The target was a bacterial AraC-type arabinose-binding/dimerisation domain-containing protein, possibly a single domain of it: MQTASIFQNVTFQDKKPKMDLLLETNGSKEYRLAFAEGQYLKEHTTAASIIVEIVEGNIDFGVNGSKISLTKGMLVTLEPNVPHDLFAITQSIVRLSIHKKD

The starting binder was a nanobody (VHH), numbered sequentially along its chain: QVQLVETGGGSVQAGDSLTLSCAASERLSSFHLIGWYRQVPGKEREPVAALFRRTGKINYADSVEGRFTISRDNAKNTMYLRMSSLKPEDTAVYYCAAIVIIPGRGTLYYWGQGTQVTVSS

The predicted pose of the binder on its target:
């Protein structure tokens, strides 16, 4: 059994959100994204299914021209290759689960 | 309820300057974030310049840093985007935006109607 803390050893960087791998299983990789206020992760895709969870803060989440306000405890799932972006309205901690393909 | 009205858009040549204005129907201090977004057809609306009330922090998109300046006049409930050294890549519809965070209820977004900025080479 391995454990990790989403809140311990959080660091922020100047330009881009800080991405850290917390846990890895046979089925997924679990990352923390630490956003300082105002950091913008511009439009991109991921080649796998993902789950995005807002652990702390407020994220303006953009998908296909729409914006969704995500706050603590909200989760979003995306199919592979769906374009999206993230803008931190407040300092935020985001959990990103990237599912492994068979 | 909250109204935001942009003025100052137009057509200019590369290297020119423009100043956009956004008049709000409420005090600017009522908002968590005030700022400017822009949208090119077929792309998502992206943040260009944002002023955060709580920290006083101002963020600029990398593509405009050093050329654009956000400012405000609280007495007039008006914010400005001074755009200098304009490039054809700056051509877009510019929106002023204001964001309120309501604890336990979510985020409210207020947008202006947009103003076109066109920069010819």
């Amino acid at each position: 059994m391995q454990t990790a803390s989403i809140f311990q050893n959080v660091t922020f960087q100047d330009k881009k959100p800080k991405m850290d791998l917390l846990l890895e299983t046979n089925g997924s990789k679990e990352y923390r994204l630490a956003f300082a206020e105002g950091q913008y992760l511009k439009e991109h895709t991921t080649a796998a299914s993902i789950i995005v969870e807002i652990v702390e803060g407020n994220i303006d989440f953009g998908v296909n021209g729409s914006k969704i306000s995500l706050t603590k405890g909200m989760l979003v799932t995306l199919e592979p290759n769906v374009p999206h972006d993230l803008f931190a309205i407040t300092q935020s901690i985001v959990r990103l689960s990237i599912h492994k393909k068979d | 309820q909250v109204q935001l009205v942009e003025t100052g858009g137009g057509s200019v040549q590369a290297g020119d300057s423009l100043t956009l204005s956004c008049a709000a129907s409420e005090r600017l201090s009522s908002f968590h974030l005030i700022g400017w977004y822009r949208q090119v057809p077929g792309k998502e609306r992206e943040p260009v310049a944002a002023l955060f009330r709580r920290t006083g922090k101002i963020n600029y998109a990398d593509s405009v840093e050093g050329r654009f300046t956000i400012s405000r006049d609280n007495a007039k409930n008006t914010m400005y985007l001074r755009m200098s050294s304009l490039k054809p890549e700056d051509t877009a519809v510019y929106y002023c935006a204001a964001i309120v965070i309501i604890p336990g209820r979510g985020t409210l977004y207020y947008w202006g109607q947009g103003t076109q900025v066109t920069v010819s080479s």

All structures and binding effects described here were computed, and none has been checked by experiment.

The first mutant combined L33I in CDR1, F52L in CDR2 and I101S in CDR3. Binder L33 had rested on target F87, F52 on target E37, G38, F87 and I89, and I101 on target I89. The mutant was predicted to bind far worse than the starting design, and no reliable pose emerged. Altering three hydrophobic contacts at once probably cost too much packing, though no single swap could be blamed.

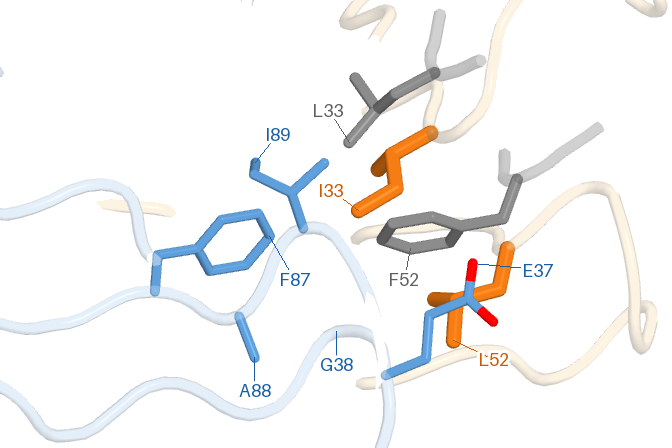
F52L and L33I near target E37, G38, F87 and I89, with old side chains in gray, new ones in orange and target residues in blue. In every panel, a dashed line is a polar contact in that particular model; some don't hold up in repeat predictions, and the text doesn't count them.

L33Y alone replaced the binder leucine that lay against target F87. This swap was expected to reduce affinity, and the complex could not be modeled with confidence. Tyrosine is also capable of hydrophobic packing, so the result suggested that this spot needed the particular size and shape of leucine.

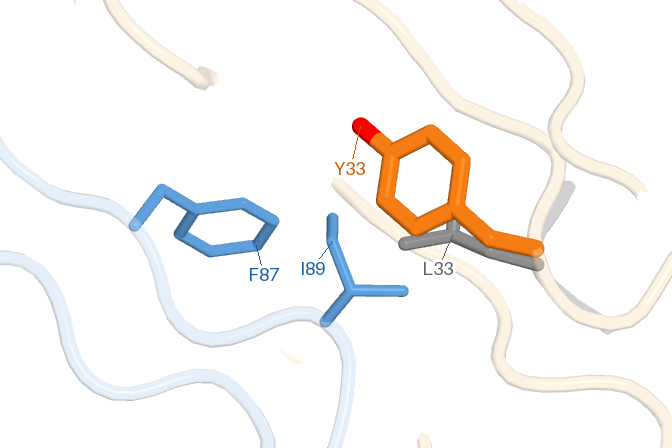
L33Y beside target F87 and I89.

L33A was paired with N59D in CDR2, where the asparagine had packed against target G38 and hydrogen-bonded to its backbone. The pair was predicted to destabilize the complex, and its placement was uncertain. Alanine may have left a gap at target F87, while aspartate would have brought negative charge near target E37.

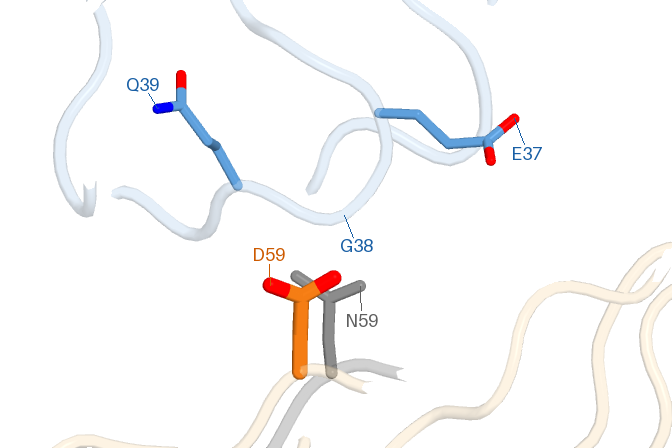
N59D with target E37, G38 and Q39.

Another mutant carried K57L, I101Y and Y109F. Binder K57 in CDR2 had hydrogen-bonded to the backbone of target E37, and I101 had touched target I89. Y109 in CDR3 had hydrogen-bonded to target D60 and lain against D60 and S69. This was expected to be a much weaker binder, and it yielded no dependable pose. Neither leucine nor phenylalanine can form a side-chain hydrogen bond, a plausible cost that could not be separated from the added bulk at 101.

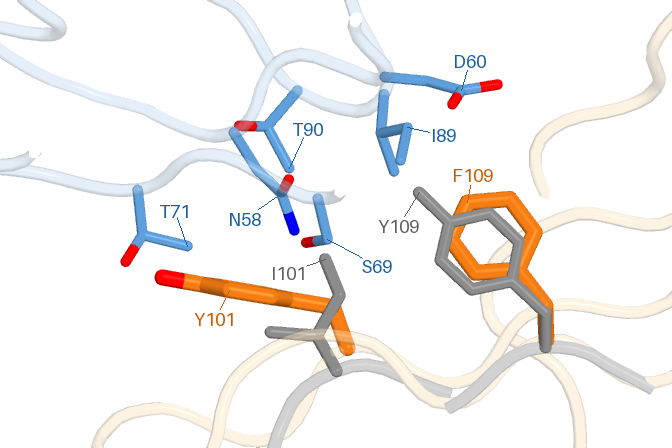
Y109F and I101Y among target N58, D60, S69 and I89.

I101L and T107S changed the CDR3 residues that packed against target I89 and hydrogen-bonded to target S69, respectively. Together they were predicted to enhance affinity, and the mutant became the incumbent. L101 kept the I89 contact, while S107 bonded to target D60 and to S69, the latter also through the backbone. Binder N59 lost its bond to target G38, and Y109 its packing on target S69. The smaller serine may have let the loop settle closer to the target strand, though neither swap was tested alone here.

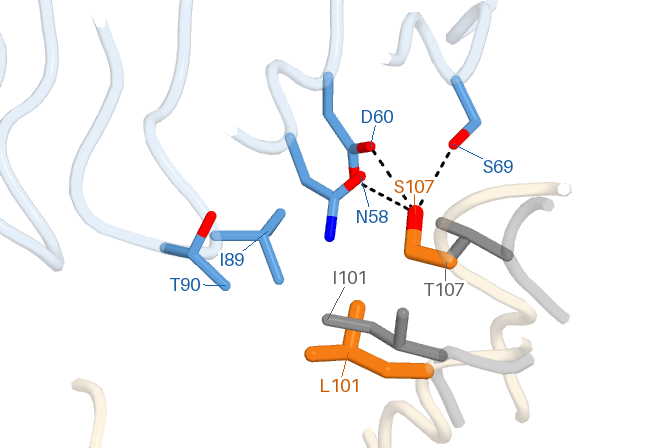
T107S and I101L near target N58, D60, S69 and I89.

R105T shortened a CDR3 arginine that only grazed target S69 and T71. The mutant was predicted to bind about as well as the incumbent and was not kept. Threonine made the same marginal contacts, suggesting that the arginine's charge contributed little.

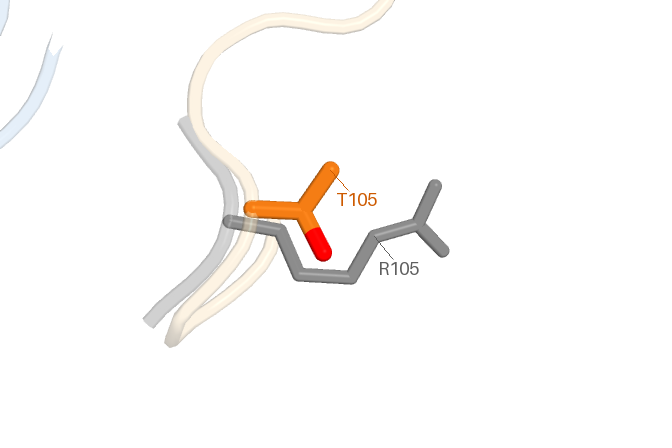
R105T, with no target residue close enough to be drawn.

F52N and R105Q replaced the binder ring covering target E37, G38 and I89 and the arginine skimming target S69 and T71. A large drop in affinity was predicted, with no credible pose. Because position 105 had tolerated threonine, exchanging the aromatic ring for a small polar amide was the likelier cause.

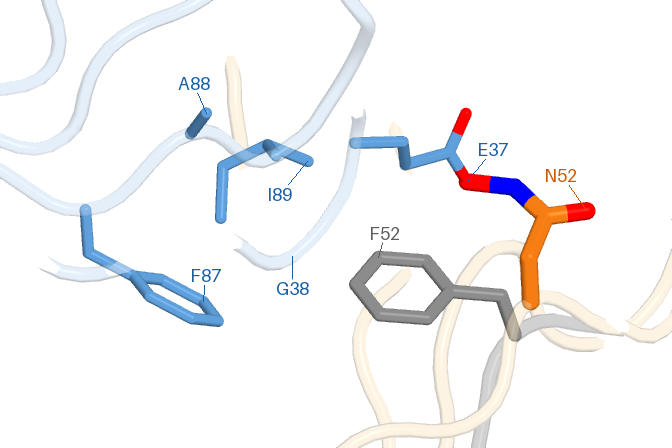
F52N facing target E37, G38, F87 and I89.

Y109N replaced the CDR3 tyrosine that leaned on target D60 and hydrogen-bonded to it. This mutant was expected to be a much stronger binder and became the incumbent, retaining I101L and T107S. Asparagine preserved the bond to D60. Binder framework residue E44 gained a backbone hydrogen bond to target E43 and packing against E43 and D85, while giving up its packing on target G65. Binder T55 lost its bond to target E37, and L101 its packing on target I89. A compact hydrogen-bond donor apparently satisfied D60 while allowing the nanobody to seat differently.

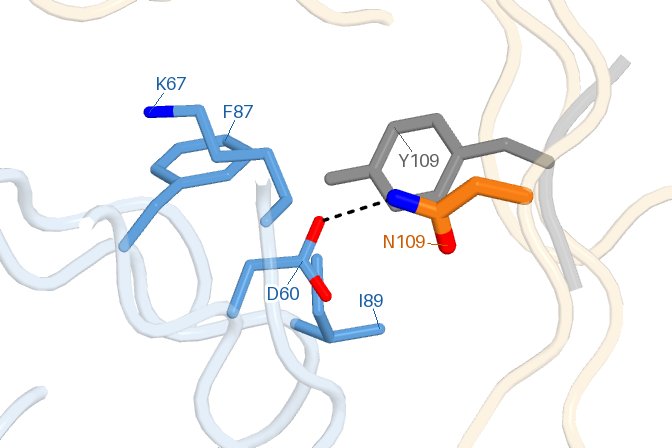
Y109N with target D60, K67, F87 and I89.

L33Q and S107K altered the binder leucine on target F87 and the serine bonded to target S69 through both side chain and backbone. They were predicted to destabilize the complex severely, and modeling gave no trustworthy arrangement. Glutamine would have put a polar group against an aromatic ring, and lysine may have been too long to fit beside S69.

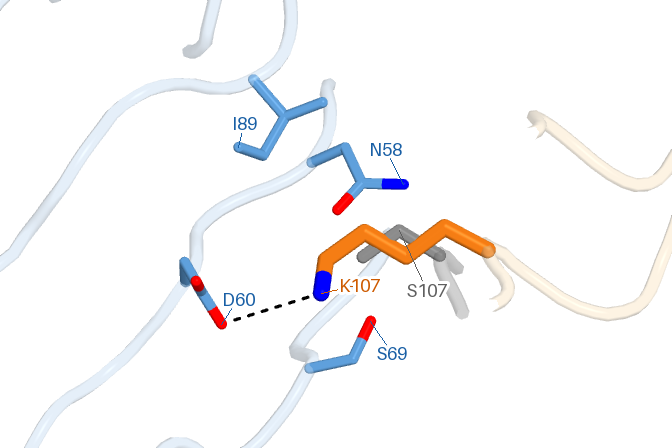
S107K near target N58, D60, S69 and I89.

L101I restored the original CDR3 residue in place of a leucine that now rested on target T90. Predicted affinity was essentially unchanged, and the incumbent stayed. Isoleucine packed against target N58 and I89 instead, so either isomer seemed able to find a suitable surface.

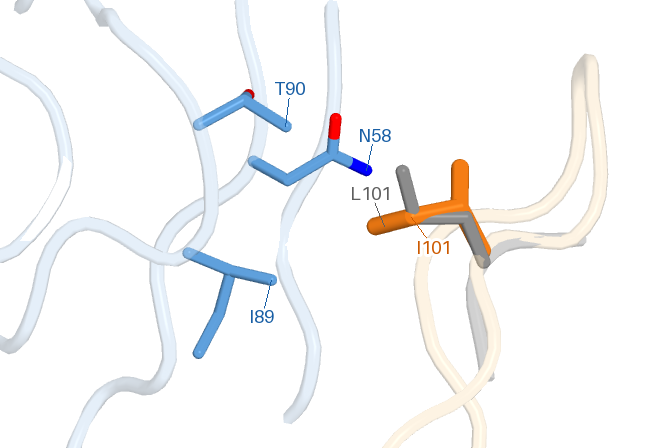
L101I beside target N58, I89 and T90.

F52K, I99T and S107L were introduced together. Binder F52 had covered target E37 and G38, I99 in CDR3 had packed against target I89, and S107 had bonded to target S69. The mutant was predicted to bind far worse and could not be placed reliably. It gave up an aromatic ring, a fully nonpolar contact and a hydrogen-bonding hydroxyl, any of which could have mattered.

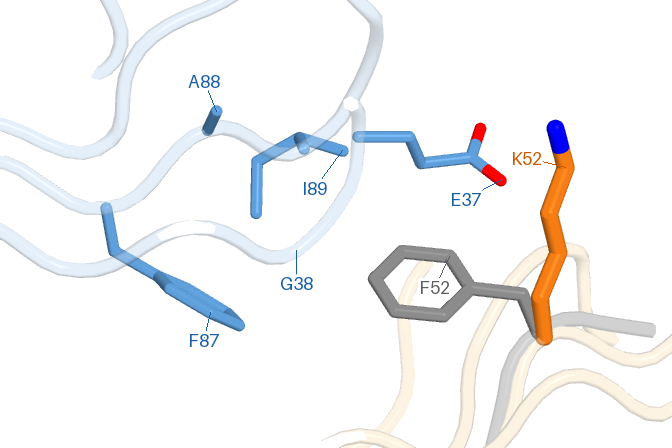
F52K near target E37, G38, F87 and I89, with the mutant laid onto the earlier design's pose.

L33V and I99M changed the binder residues lying on target F87 and I89, respectively. The result was expected to be a weaker binder. M99 still packed against I89, but V33 no longer reached F87 and only brushed I89. Binder framework residues also lost packing, Y37 with target F87 and E44 with target G62 and D85. New contacts from binder F52, T55 and L101 to target F87, E37 and I89, respectively, evidently did not compensate. Valine may have been too short, although methionine could have shared responsibility.

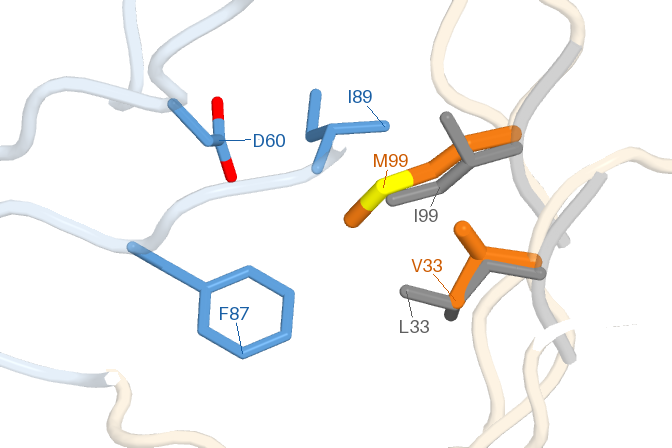
I99M and L33V with target D60, F87 and I89.

H32W in CDR1 was combined with G104F and R105I in CDR3. Binder H32 had hydrogen-bonded to the backbone of target I89, G104 had no persistent contact, and R105 had grazed target T71. These swaps were expected to reduce affinity. W32 kept the bond and added packing on target T90, F104 found no steady partner, and I105 remained marginal. Binder T55 regained its bond to target E37. The contacts did not explain the decline.

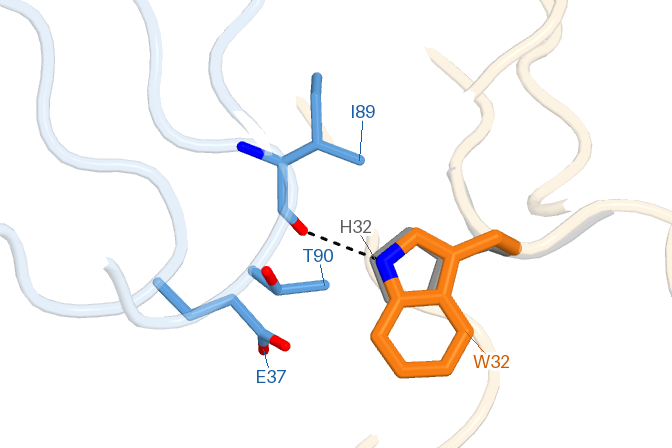
H32W near target E37, I89 and T90.

S107D put an acid in place of the CDR3 serine bonded to target S69. No appreciable change in affinity was predicted, and serine was retained. Aspartate kept both the side-chain and backbone bonds to S69, despite sitting near the like charge of target D60. A short hydrogen-bonding side chain therefore seemed to matter more here than neutrality.

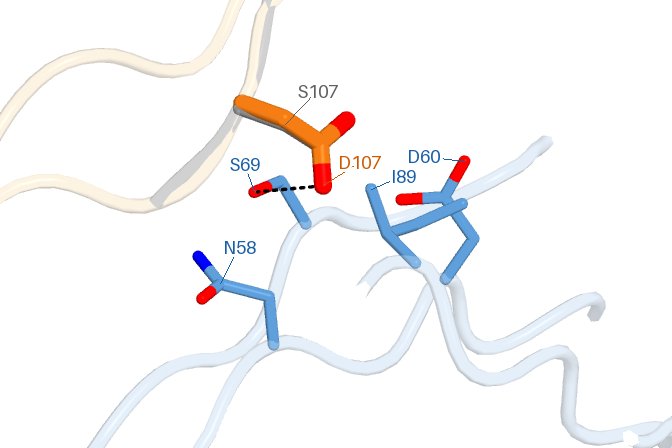
S107D beside target N58, D60 and S69.

A further mutant contained T55R, I99M and L101H. Binder T55 in CDR2 had lightly touched target E37, while I99 and L101 had packed against target I89 and T90. It was expected to be a far weaker binder. R55 made no lasting contact, M99 stayed on I89, and H101 packed against target N58 and T90 and hydrogen-bonded to N58. Binder Y37 lost its packing on target F87, as in the earlier mutant containing I99M. Methionine may thus have disturbed that patch, but the contacts did not account for so large a decline.

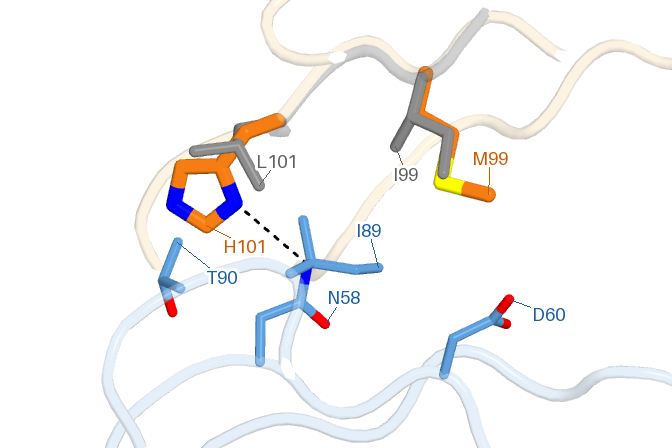
L101H and I99M among target N58, D60, I89 and T90.

F52L and N59G in CDR2 accompanied G106S in CDR3. Binder F52 had lain over target E37 and G38, N59 was by then again bonded to the G38 backbone and packed against it, and G106 had skirted target N58, S69 and T71. The combination was predicted to destabilize the complex greatly, leaving no convincing pose. Shrinking both CDR2 side chains probably uncovered G38, although losing the flexibility of G106 could also have contributed.

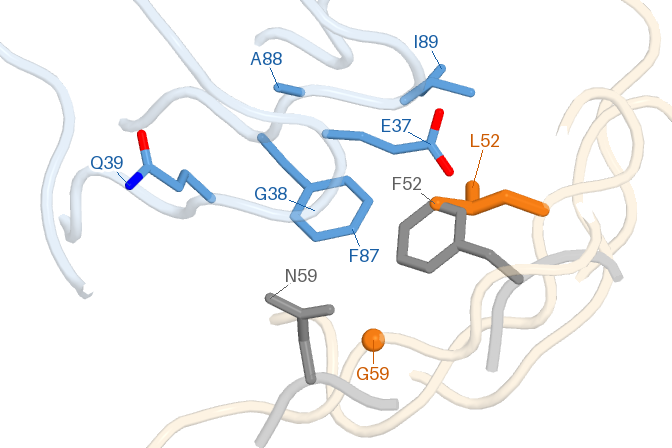
F52L and N59G near target E37, G38, Q39 and F87.

K57R exchanged the CDR2 lysine bonded to the backbone of target E37 for another basic residue. The mutant was expected to bind much like the incumbent, which was kept. Arginine made only glancing contact with E37, but binder T55 gained a hydrogen bond to that residue, perhaps offsetting the loss.

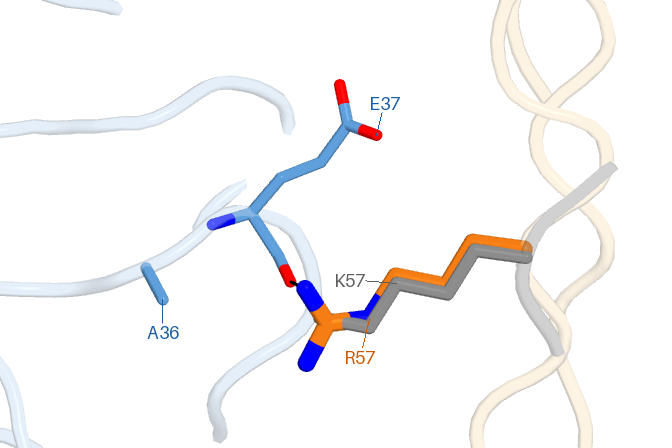
K57R beside target A36 and E37.

R54K, T55S and N59V all fell in CDR2. Binder R54, initially salt-bridged to target E37, no longer had a steady partner; T55 scarcely reached E37; and N59 packed against target G38 and bonded to its backbone. The mutant was predicted to bind better and became the incumbent. K54 remained unengaged, S55 hydrogen-bonded to E37, and V59 kept the G38 packing without the bond. The serine bond and a nonpolar cover for G38 may both have helped, but their contributions were not separated.

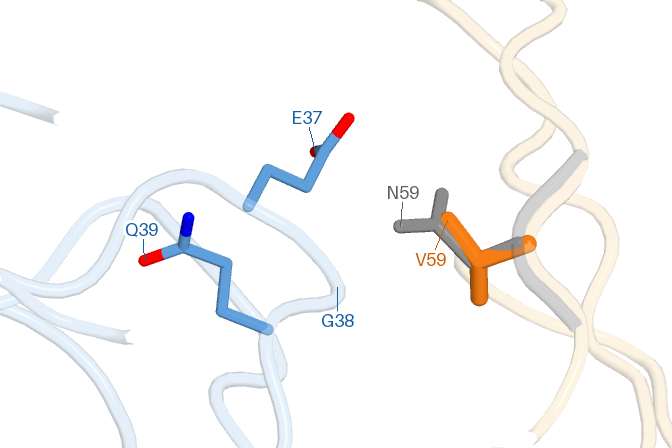
N59V with target E37, G38 and Q39.

This design was the best overall and was predicted to bind far better than the start, with a confidently modeled interface. It carried R54K, T55S, N59V, I101L, T107S and Y109N.

Its sequence was: QVQLVETGGGSVQAGDSLTLSCAASERLSSFHLIGWYRQVPGKEREPVAALFRKSGKIVYADSVEGRFTISRDNAKNTMYLRMSSLKPEDTAVYYCAAIVLIPGRGSLNYWGQGTQVTVSS

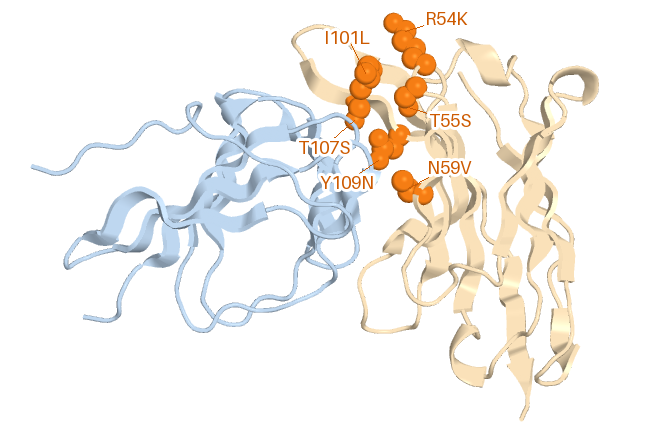
The final complex, with the target in pale blue, the binder in pale orange and side chains differing from the start as orange spheres.

The predictions favored hydrophobic cover for target F87, I89 and G38, supplied by binder L33, I99 and F52, with leucine or isoleucine at 101 nearby. Every mutant altering 33, 52 or 99 was predicted to bind worse, although only L33Y was tested alone. Around this core, they favored compact polar side chains: asparagine at binder 109 for target D60, the clearest single gain, and serine or aspartate at 107 for target S69. Serine at 55 for target E37 and valine at 59 for target G38 were favored as part of a group.

The modeled interface also retained hydrogen bonds from binder H32 and K57 to the backbones of target I89 and E37. Unvaried framework residues contributed too, including binder Y37 against target D60 and F87, E44 along target G62 to G65, P47 on target Y40 and F87, and E65 in a salt bridge with target K15. The predictions argued against reshaping the hydrophobic core or restoring tyrosine at 109 and, less directly, against long side chains at 107 and polar or aromatic ones at 101.